User: What is the target, and where does the binder sit on it?

Expert: It is a nuclease from Thalassospira, possibly just one domain, and the binder, a nanobody, sits on a mostly helical patch. The structures and binding outcomes here are all computed predictions, not measurements.

User: The target sequence is: MNKGVRRSNPEEIIHRSVVQYLNCVLPAGVIFFHPANGGVRSKAEGGIFKALGVKAGTPDLVFILPGGRTAFAEIKGPNGSLSKTQKMFRDDALALGCAWVEVRSIDDMKDALTEWGILQ

The starting nanobody is: QVQLVETGGGLVQAGGSLRLSCAASGNVDDDWLMGWFRQAPGKQRELVAAILINGLPIYADSVKGRFTISRDNTKGSVYLQMNSLKPEDTAVYYCAANDDNGIGNNQFYWGRGTQVTVSS

This is the structural model for those sequences.
């Protein structure tokens, strides 16, 4: 009997490692969360999520920083690229004065936190 | 429920070495974060080193190149090899673990700590 091996998703592994890292290094007073809007959906199910305010292109991580600043991180695997809706979200967020970063590694996340003034 | 027990702390001269060990009682999954934090008198607890999902090690900048973290998943143990110790490494060192099954839950298990004192 062949027992299946759990398939690794490289982007999921990076995402989970980034969350683990953030839990280790973030100071008190910084909030982050993952908007849970993924998964396979029927047309009817997708319509309900849109009616509840799910927005396409929303980044994997949302940060609430000191001073009420908003920042976003989009997690990407080694060969991943931004979708059209992700690019549109990025451009809109930047126009509003939010921070936005693409993260492919722990070092990318560390660099972003340093630029945001959260880490030294 | 997981309990963590640190050993290997002590007094050492600057430039010396110590090896910290942490044994976990209970089931610790391979994708749990395990690592080491430290707290010096009058300072906040800070990350020293951790092993993230898929065995990815991370280090504080102040210890990179001097400290090495390793993990034995079969024993549920994590180790910190501390070389070229400096007086500023003096702190209580805590073993830490985070349950990955509680996605989005920032709850750590902590050991009671072991004192490391580096004299000049």

Numbering runs sequentially along each chain, with no antibody scheme. Changed residues are always the binder's, and the partners they touch are the target's. What does the starting interface look like?

Expert: The three CDR loops and some framework residues meet a helix carrying the target's Ile13, Arg16, Ser17, Gln20, Tyr21, Asn23 and Cys24, with its Ile106 and Lys110 alongside. Each mutant is compared with the baseline, the best design so far.

User: The first mutant changes leucines 52 and 56 to phenylalanine, aspartate 100 to asparagine and asparagine 106 to histidine. Leu52 packs against Ser17, Gln20 and the target's Ile106, Leu56 grazes Ser17 and Ile106, Asp100 forms a salt bridge with Arg16, and the binder's Asn106 meets Asn23. Does the modelled binder hold on any differently?

Expert: Yes, it is predicted to lose much of its hold, and no reliable pose emerges. The rings may crowd CDR2, and asparagine cannot form the salt bridge, but these effects can't be separated.

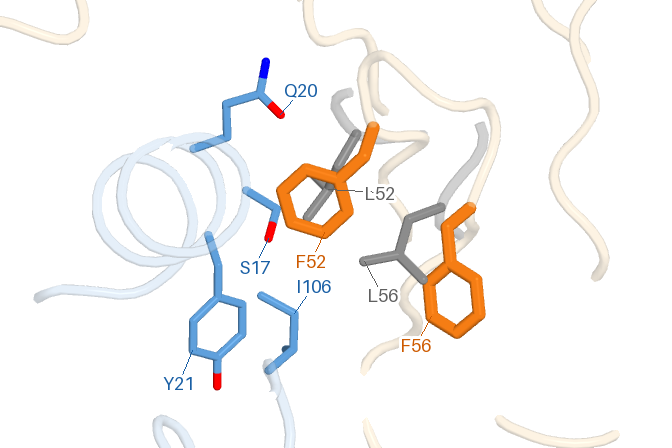
Leucines 52 and 56 to phenylalanine, overlaid on the baseline pose near Ser17, Gln20, Tyr21 and Ile106, with old side chains gray, new ones orange and target residues blue. In every panel, a dashed line is a polar contact in that particular model; the text follows the consensus of the predictions, so the two can differ.

User: In CDR3, Asn98 only brushes Asn23. How does asparagine 98 to leucine affect recognition?

Expert: Predicted recognition improves, and this becomes the baseline. Leu98 packs against Asn23, probably because a nonpolar side chain settles there without giving up hydrogen bonds to water.

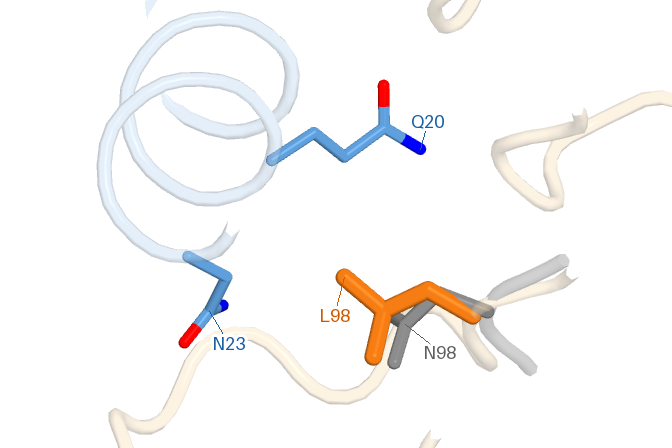
Asparagine 98 to leucine, beside Gln20 and Asn23.

User: Take leucine 33 to serine, isoleucine 53 to aspartate, aspartate 100 to threonine and glycine 104 to tyrosine. Leu33 rests on Gln20 and Cys24. Ile53 spans Ile13, Arg16, Ser17 and Gln20, with a backbone hydrogen bond to Gln20. Asp100 pairs with Arg16, and Gly104 has no steady partner. Is this mutant expected to be weaker or stronger?

Expert: Much weaker, the prediction says, with no dependable pose. Burying a charge at 53 and removing the salt bridge are both plausible causes.

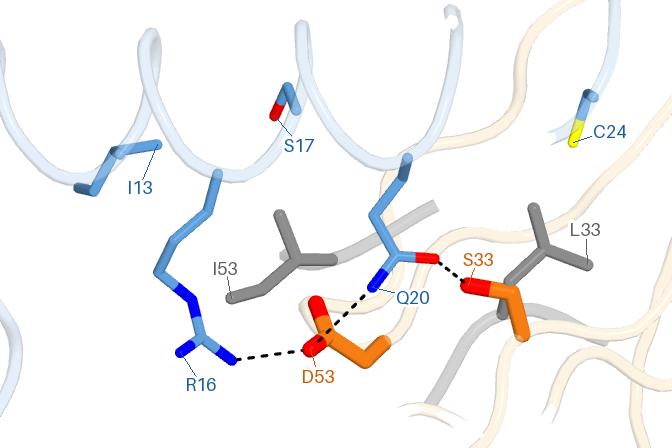
Isoleucine 53 to aspartate and leucine 33 to serine, with Ile13, Arg16, Ser17, Gln20 and Cys24.

User: Is it predicted to bind better with leucine 33 to histidine, isoleucine 53 to valine, leucine 56 to isoleucine and isoleucine 58 to histidine? Leu33 and Ile53 flank Gln20, Leu56 now packs against Ile106, and Ile58 meets Tyr21.

Expert: No, predicted binding is far worse, and the complex is too uncertain to read. Polar histidines may be poor replacements for these greasy contacts.

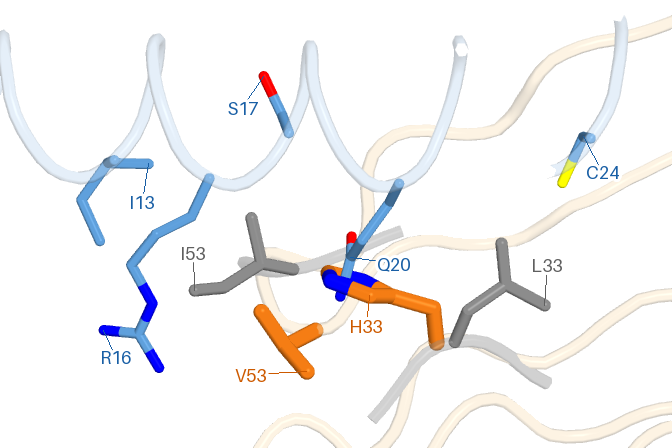
Isoleucine 53 to valine and leucine 33 to histidine, overlaid on the baseline pose near Ile13, Arg16, Gln20 and Cys24.

User: Should I expect a boost from isoleucine 53 to proline, leucine 98 to isoleucine, aspartate 100 to threonine and isoleucine 103 to arginine? Ile53 lies along the helix, Leu98 meets Asn23, Asp100 meets Arg16, and Ile103 has no lasting contact.

Expert: No, expect a steep decline, with no credible pose. Proline lacks a backbone NH, which could cost the bond to Gln20, and threonine cannot replace the aspartate's charge.

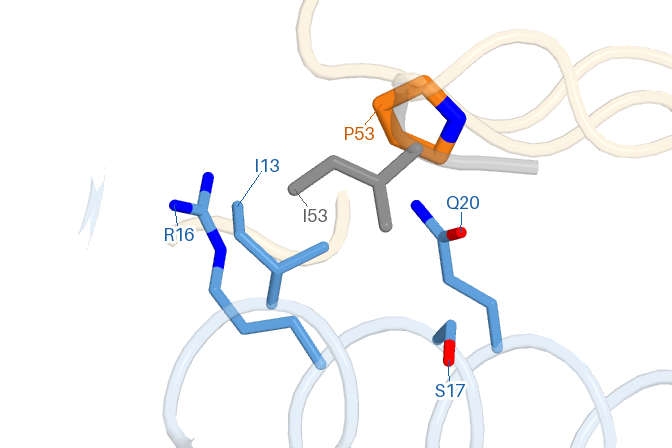
Isoleucine 53 to proline, overlaid on the baseline pose near Ile13, Arg16, Ser17 and Gln20.

User: Does leucine 56 to isoleucine alone make the binder less effective? Leu56 leans on Ile106.

Expert: No, it is modelled as about equally effective, so the baseline stays. Ile56 only skims Ser17 and Ile106, suggesting that close packing here matters little.

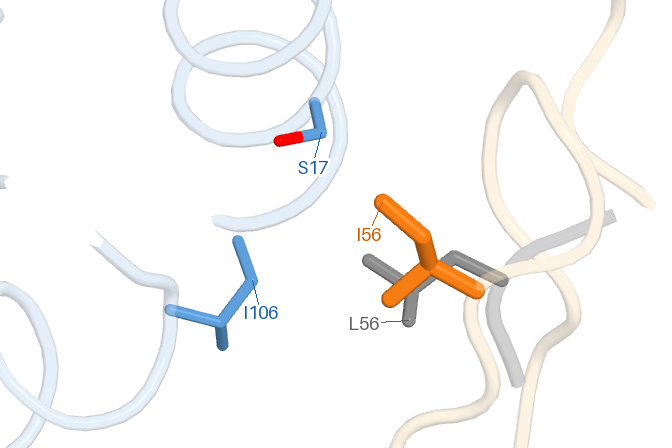
Leucine 56 to isoleucine, beside Ser17 and Ile106.

User: Leu52 sits against Ser17, Gln20 and Ile106, and Asn54 against Ile13. With leucine 52 to glutamine and asparagine 54 to threonine, does the hold change?

Expert: Yes, the predicted hold is far weaker, and the pose is unresolved. A polar amide may be unwelcome against Ile106, though the threonine could contribute.

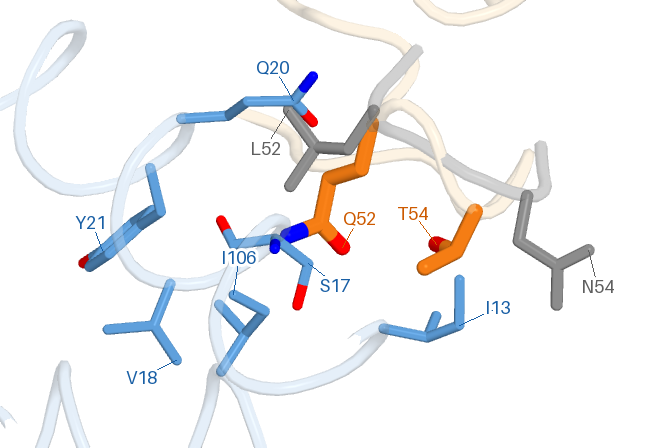
Leucine 52 to glutamine and asparagine 54 to threonine, overlaid on the baseline pose near Ile13, Ser17, Gln20 and Ile106.

User: What happens to recognition with leucine 52 to asparagine, aspartate 100 to glutamate, glycine 102 to arginine and glycine 104 to tyrosine? Leu52 and Asp100 have those same contacts, and neither glycine has a steady one.

Expert: Predicted recognition suffers badly, leaving no trustworthy pose. Glutamate keeps the charge, so I suspect the lost nonpolar packing at 52, or a CDR3 stiffened by losing its glycines.

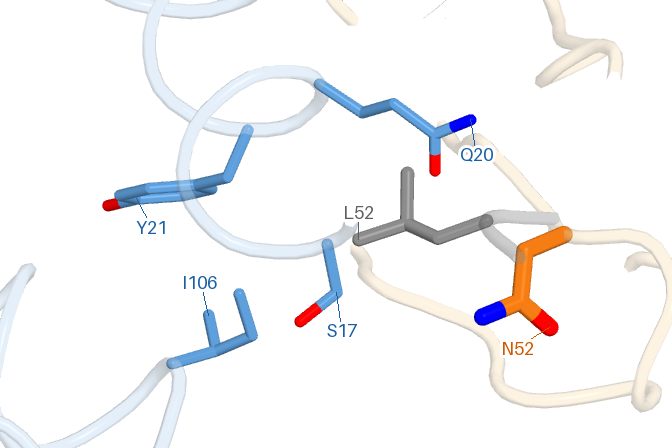
Leucine 52 to asparagine, overlaid on the baseline pose near Ser17, Gln20, Tyr21 and Ile106.

User: Consider aspartate 31 to asparagine, leucine 52 to isoleucine, isoleucine 53 to valine and asparagine 106 to tyrosine. Asp31 pairs with Arg16 and bonds through its backbone to Gln20, Leu52 and Ile53 cover the helix, and Asn106 grazes Val19 and Asn23. Is that predicted to be a weaker or stronger partner?

Expert: Weaker, it appears from the model. Ile52 keeps the leucine's contacts and Tyr106 packs against Val19, but Asn31 loses the salt bridge, Val53 falls short of Ile13, and the binder's Ile58 leaves Tyr21. Those losses probably outweigh the gain.

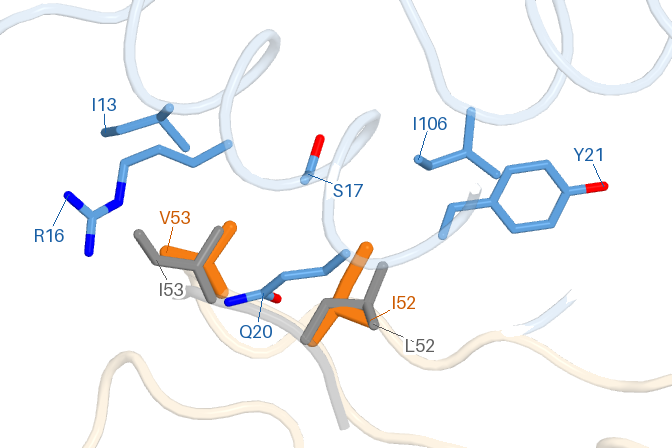
Isoleucine 53 to valine and leucine 52 to isoleucine, with Ile13, Ser17, Gln20, Tyr21 and Ile106.

User: Is predicted binding better with leucines 52 and 98 to isoleucine, aspartate 100 to leucine and phenylalanine 108 to tyrosine? Leu52 reaches Ile106, Asp100 pairs with Arg16, and Leu98 and Phe108 rest on Asn23.

Expert: No, it is computed to be far worse, without a convincing pose. The other changes are conservative, so the missing charge at 100 is a natural suspect, though unproven.

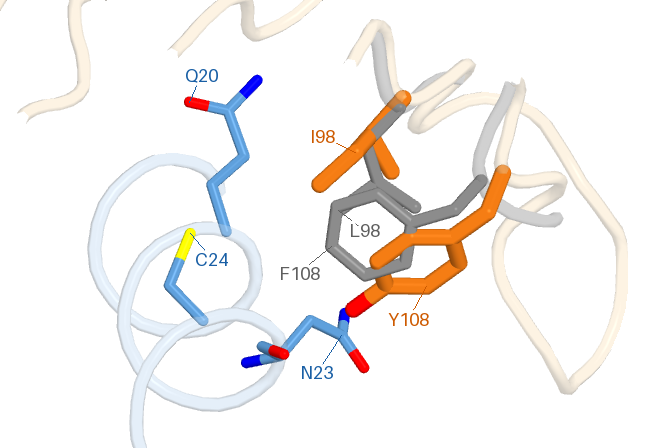
Phenylalanine 108 to tyrosine and leucine 98 to isoleucine, overlaid on the baseline pose near Gln20, Asn23 and Cys24.

User: Val28, in CDR1, makes no steady contact. Is valine 28 to isoleucine expected to boost binding?

Expert: No, expect essentially no change. Ile28 finds no partner either, so its extra carbon presumably goes unused.

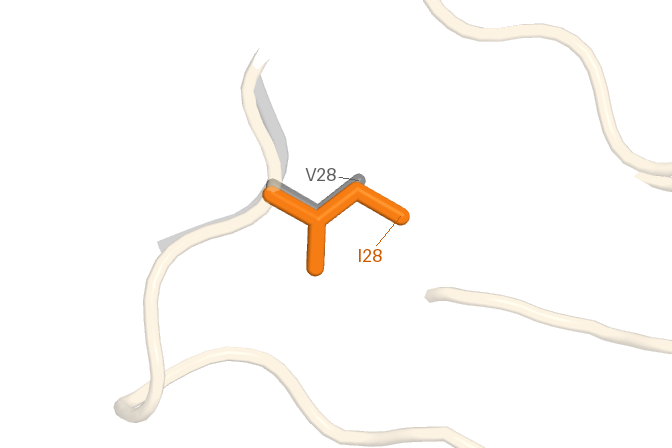
Valine 28 to isoleucine, with no target residue close enough to draw.

User: Does isoleucine 53 to tyrosine make it less effective? Ile53 packs against Ile13, Arg16, Ser17 and Gln20.

Expert: Yes, less effective in the prediction. Tyr53 gains a hydrogen bond to Arg16 and keeps the backbone bond, but stops packing against Ser17 and Gln20. A flat ring seems to fit this surface less well than isoleucine's branched chain.

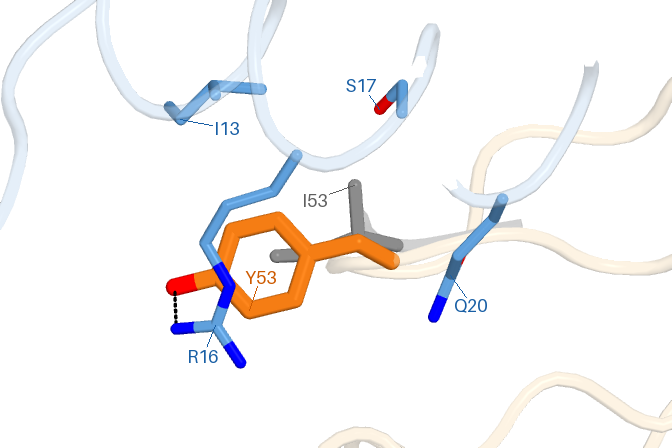
Isoleucine 53 to tyrosine, among Ile13, Arg16, Ser17 and Gln20.

User: Phe108 lies on Asn23. If we swap phenylalanine 108 to tryptophan, does the binder hold on differently?

Expert: Not really; the computed hold is much as before. Trp108 also lies on Asn23, so the larger ring apparently adds nothing useful.

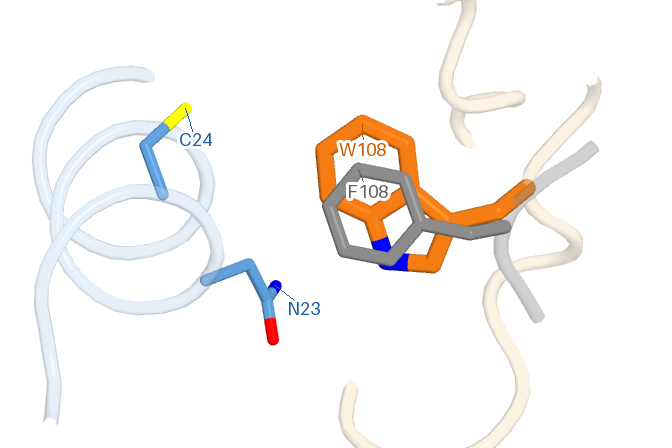
Phenylalanine 108 to tryptophan, beside Asn23 and Cys24.

User: How is recognition affected by leucine 56 to isoleucine, proline 57 to isoleucine, isoleucine 58 to valine and asparagine 105 to glycine? Leu56 touches Ile106 and Ile58 touches Tyr21, while the others have no regular partner.

Expert: Recognition is predicted to improve, and all these changes enter the baseline. Val58 packs against both Tyr21 and Ile106, and the binder's Leu98 now reaches Gln20. Ile56 only grazes the target, and Ile57 and Gly105 stay clear. The loops may have settled more snugly; Ile56 was neutral alone, but the credit can't be divided further.

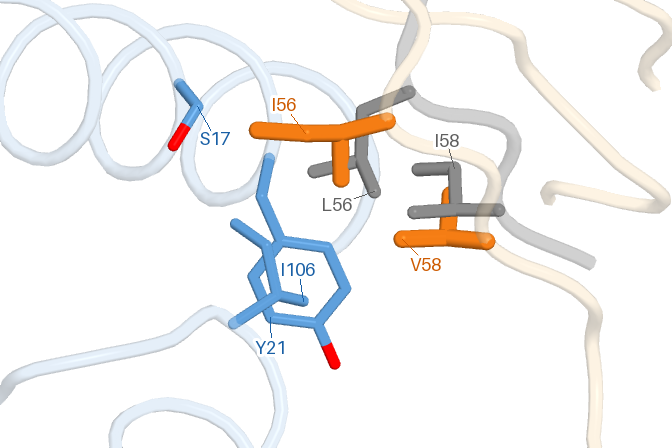
Isoleucine 58 to valine and leucine 56 to isoleucine, with Ser17, Tyr21 and Ile106.

User: Asp99 has no stable contact. Is aspartate 99 to glutamate expected to give a weaker or stronger partner?

Expert: Apparently neither, by the prediction, so the baseline stands. Glu99 keeps the charge and still engages nothing.

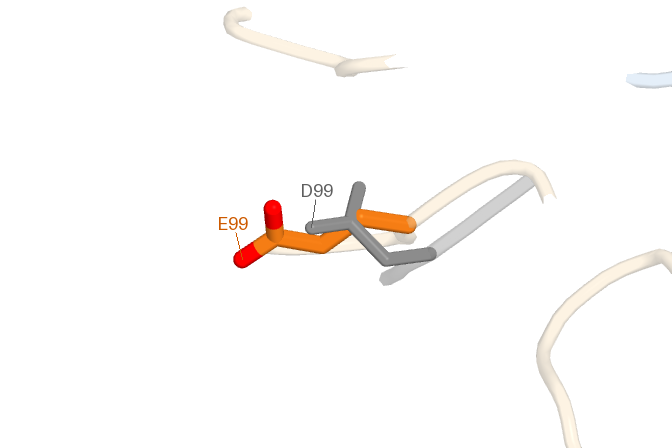
Aspartate 99 to glutamate, with no target residue near enough to show.

User: Is it predicted to bind better with leucine 33 to alanine and asparagine 54 to glycine? Leu33 packs against Gln20 and Cys24, and Asn54 against Ile13.

Expert: Yes, predicted binding is better, and both are carried forward. Ala33 keeps Gln20 but gives up Cys24, Gly54 hardly reaches Ile13, and the binder's Leu52 gains Tyr21. Trimming may let the helix seat better, although neither change is isolated.

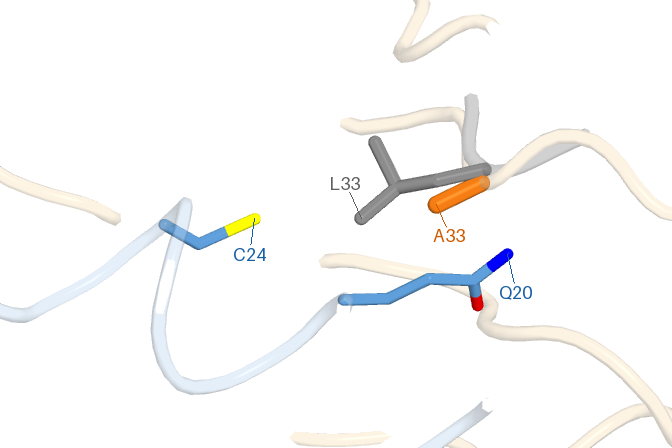
Leucine 33 to alanine, beside Gln20 and Cys24.

User: Asp31 now pairs with both Arg6 and Arg16, and Phe108 covers Asn23 and Cys24. Should I expect a boost from aspartate 31 to glutamate and phenylalanine 108 to tyrosine?

Expert: No, expect a decline. Glu31 keeps Arg16 and the backbone bond to Gln20 but loses Arg6. Tyr108 hydrogen bonds to the backbone of Asn23 and Cys24 but no longer packs against Cys24. The new bonds seemingly don't repay the losses.

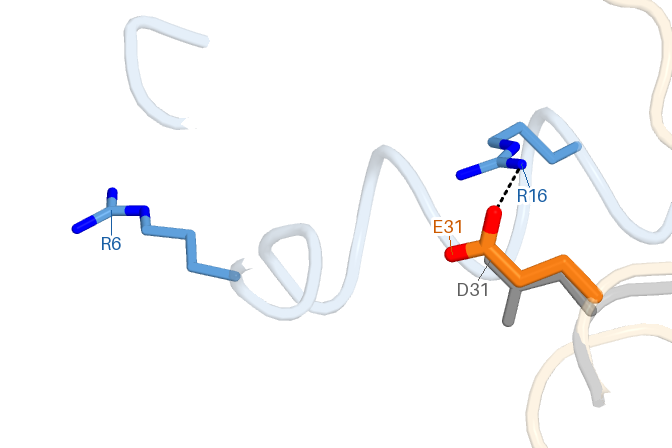
Aspartate 31 to glutamate, with Arg6 and Arg16.

User: Leu52 now meets Ser17, Tyr21 and Ile106, and Leu98 meets Gln20 and Asn23. Do leucine 52 to tryptophan and leucine 98 to methionine make the binder less effective?

Expert: Yes, far less effective in the model. Trp52 picks up Gln20 and Cys24 but leaves Ser17, and Met98 loses Asn23. Elsewhere in the binder, Ala33 loses Gln20, Ile53 loses Ile13, and Leu47 trades Cys24 for Tyr21. The bulky ring may be levering its neighbours out of place.

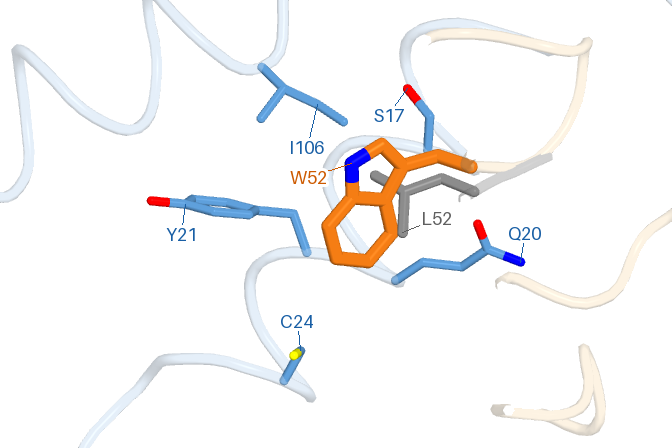
Leucine 52 to tryptophan, among Ser17, Gln20, Tyr21, Cys24 and Ile106.

User: Does the hold change with leucine 52 to glutamine, isoleucine 53 to threonine, glycine 54 to methionine and asparagine 106 to tyrosine? Leu52 and Ile53 pack along the helix, Gly54 skims Ile13, and Asn106 skims Val19 and Asn23.

Expert: Yes, the predicted hold drops sharply, and no pose can be trusted. Making both 52 and 53 polar probably undermines CDR2's nonpolar packing.

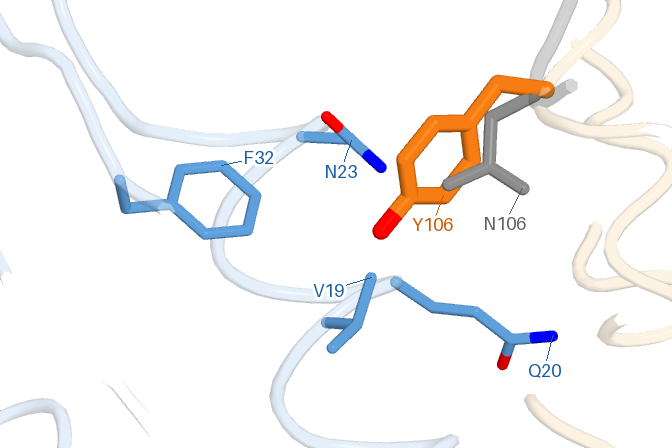
Asparagine 106 to tyrosine, overlaid on the baseline pose near the target's Val19, Gln20, Asn23 and Phe32.

User: Which design is best overall?

Expert: The one carrying Ala33, Gly54, Ile56, Ile57, Val58, Leu98 and Gly105. It is predicted to bind far better than the start, with a confidently modelled interface.

Its sequence is: QVQLVETGGGLVQAGGSLRLSCAASGNVDDDWAMGWFRQAPGKQRELVAAILIGGIIVYADSVKGRFTISRDNTKGSVYLQMNSLKPEDTAVYYCAALDDNGIGGNQFYWGRGTQVTVSS

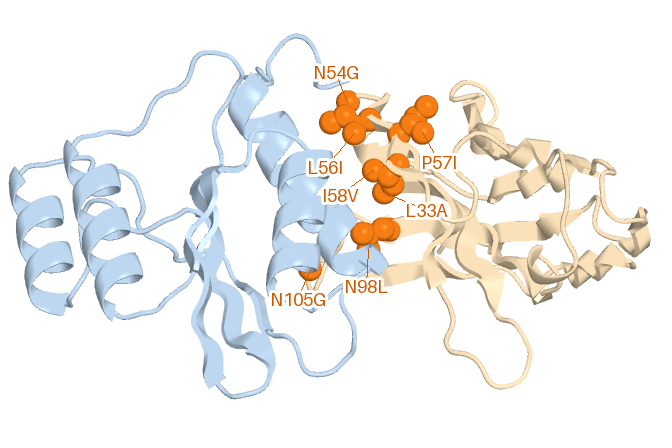
The final complex, with the target pale blue, the binder pale orange and side chains that differ from the start as orange spheres.

User: So what does this target want from a binder?

Expert: The predictions favor medium-sized aliphatic side chains along the helix: Leu52 against Ser17, Tyr21 and Ile106, Ile53 across Ile13, Arg16, Ser17 and Gln20, Val58 against Tyr21 and Ile106, and Leu98 against Gln20 and Asn23. The binder's Phe37, Leu47 and Phe108 cover the target's Cys24, and tryptophan is tolerated at 108.

They also favor acids facing the target's basic residues: Asp31 with Arg6 and Arg16, Asp100 with Arg16, and the unvaried Asp61 with Lys110. Alanine at 33 and glycine at 54 are favored as a pair, while conservative changes at 28, 56 and 99 matter little.

They argue against large rings or polar side chains at 52 and 53, and against replacing Asp31 or Asp100. Of those warnings, only tyrosine at 53 rests on a lone change; the rest are inferred from combined mutants.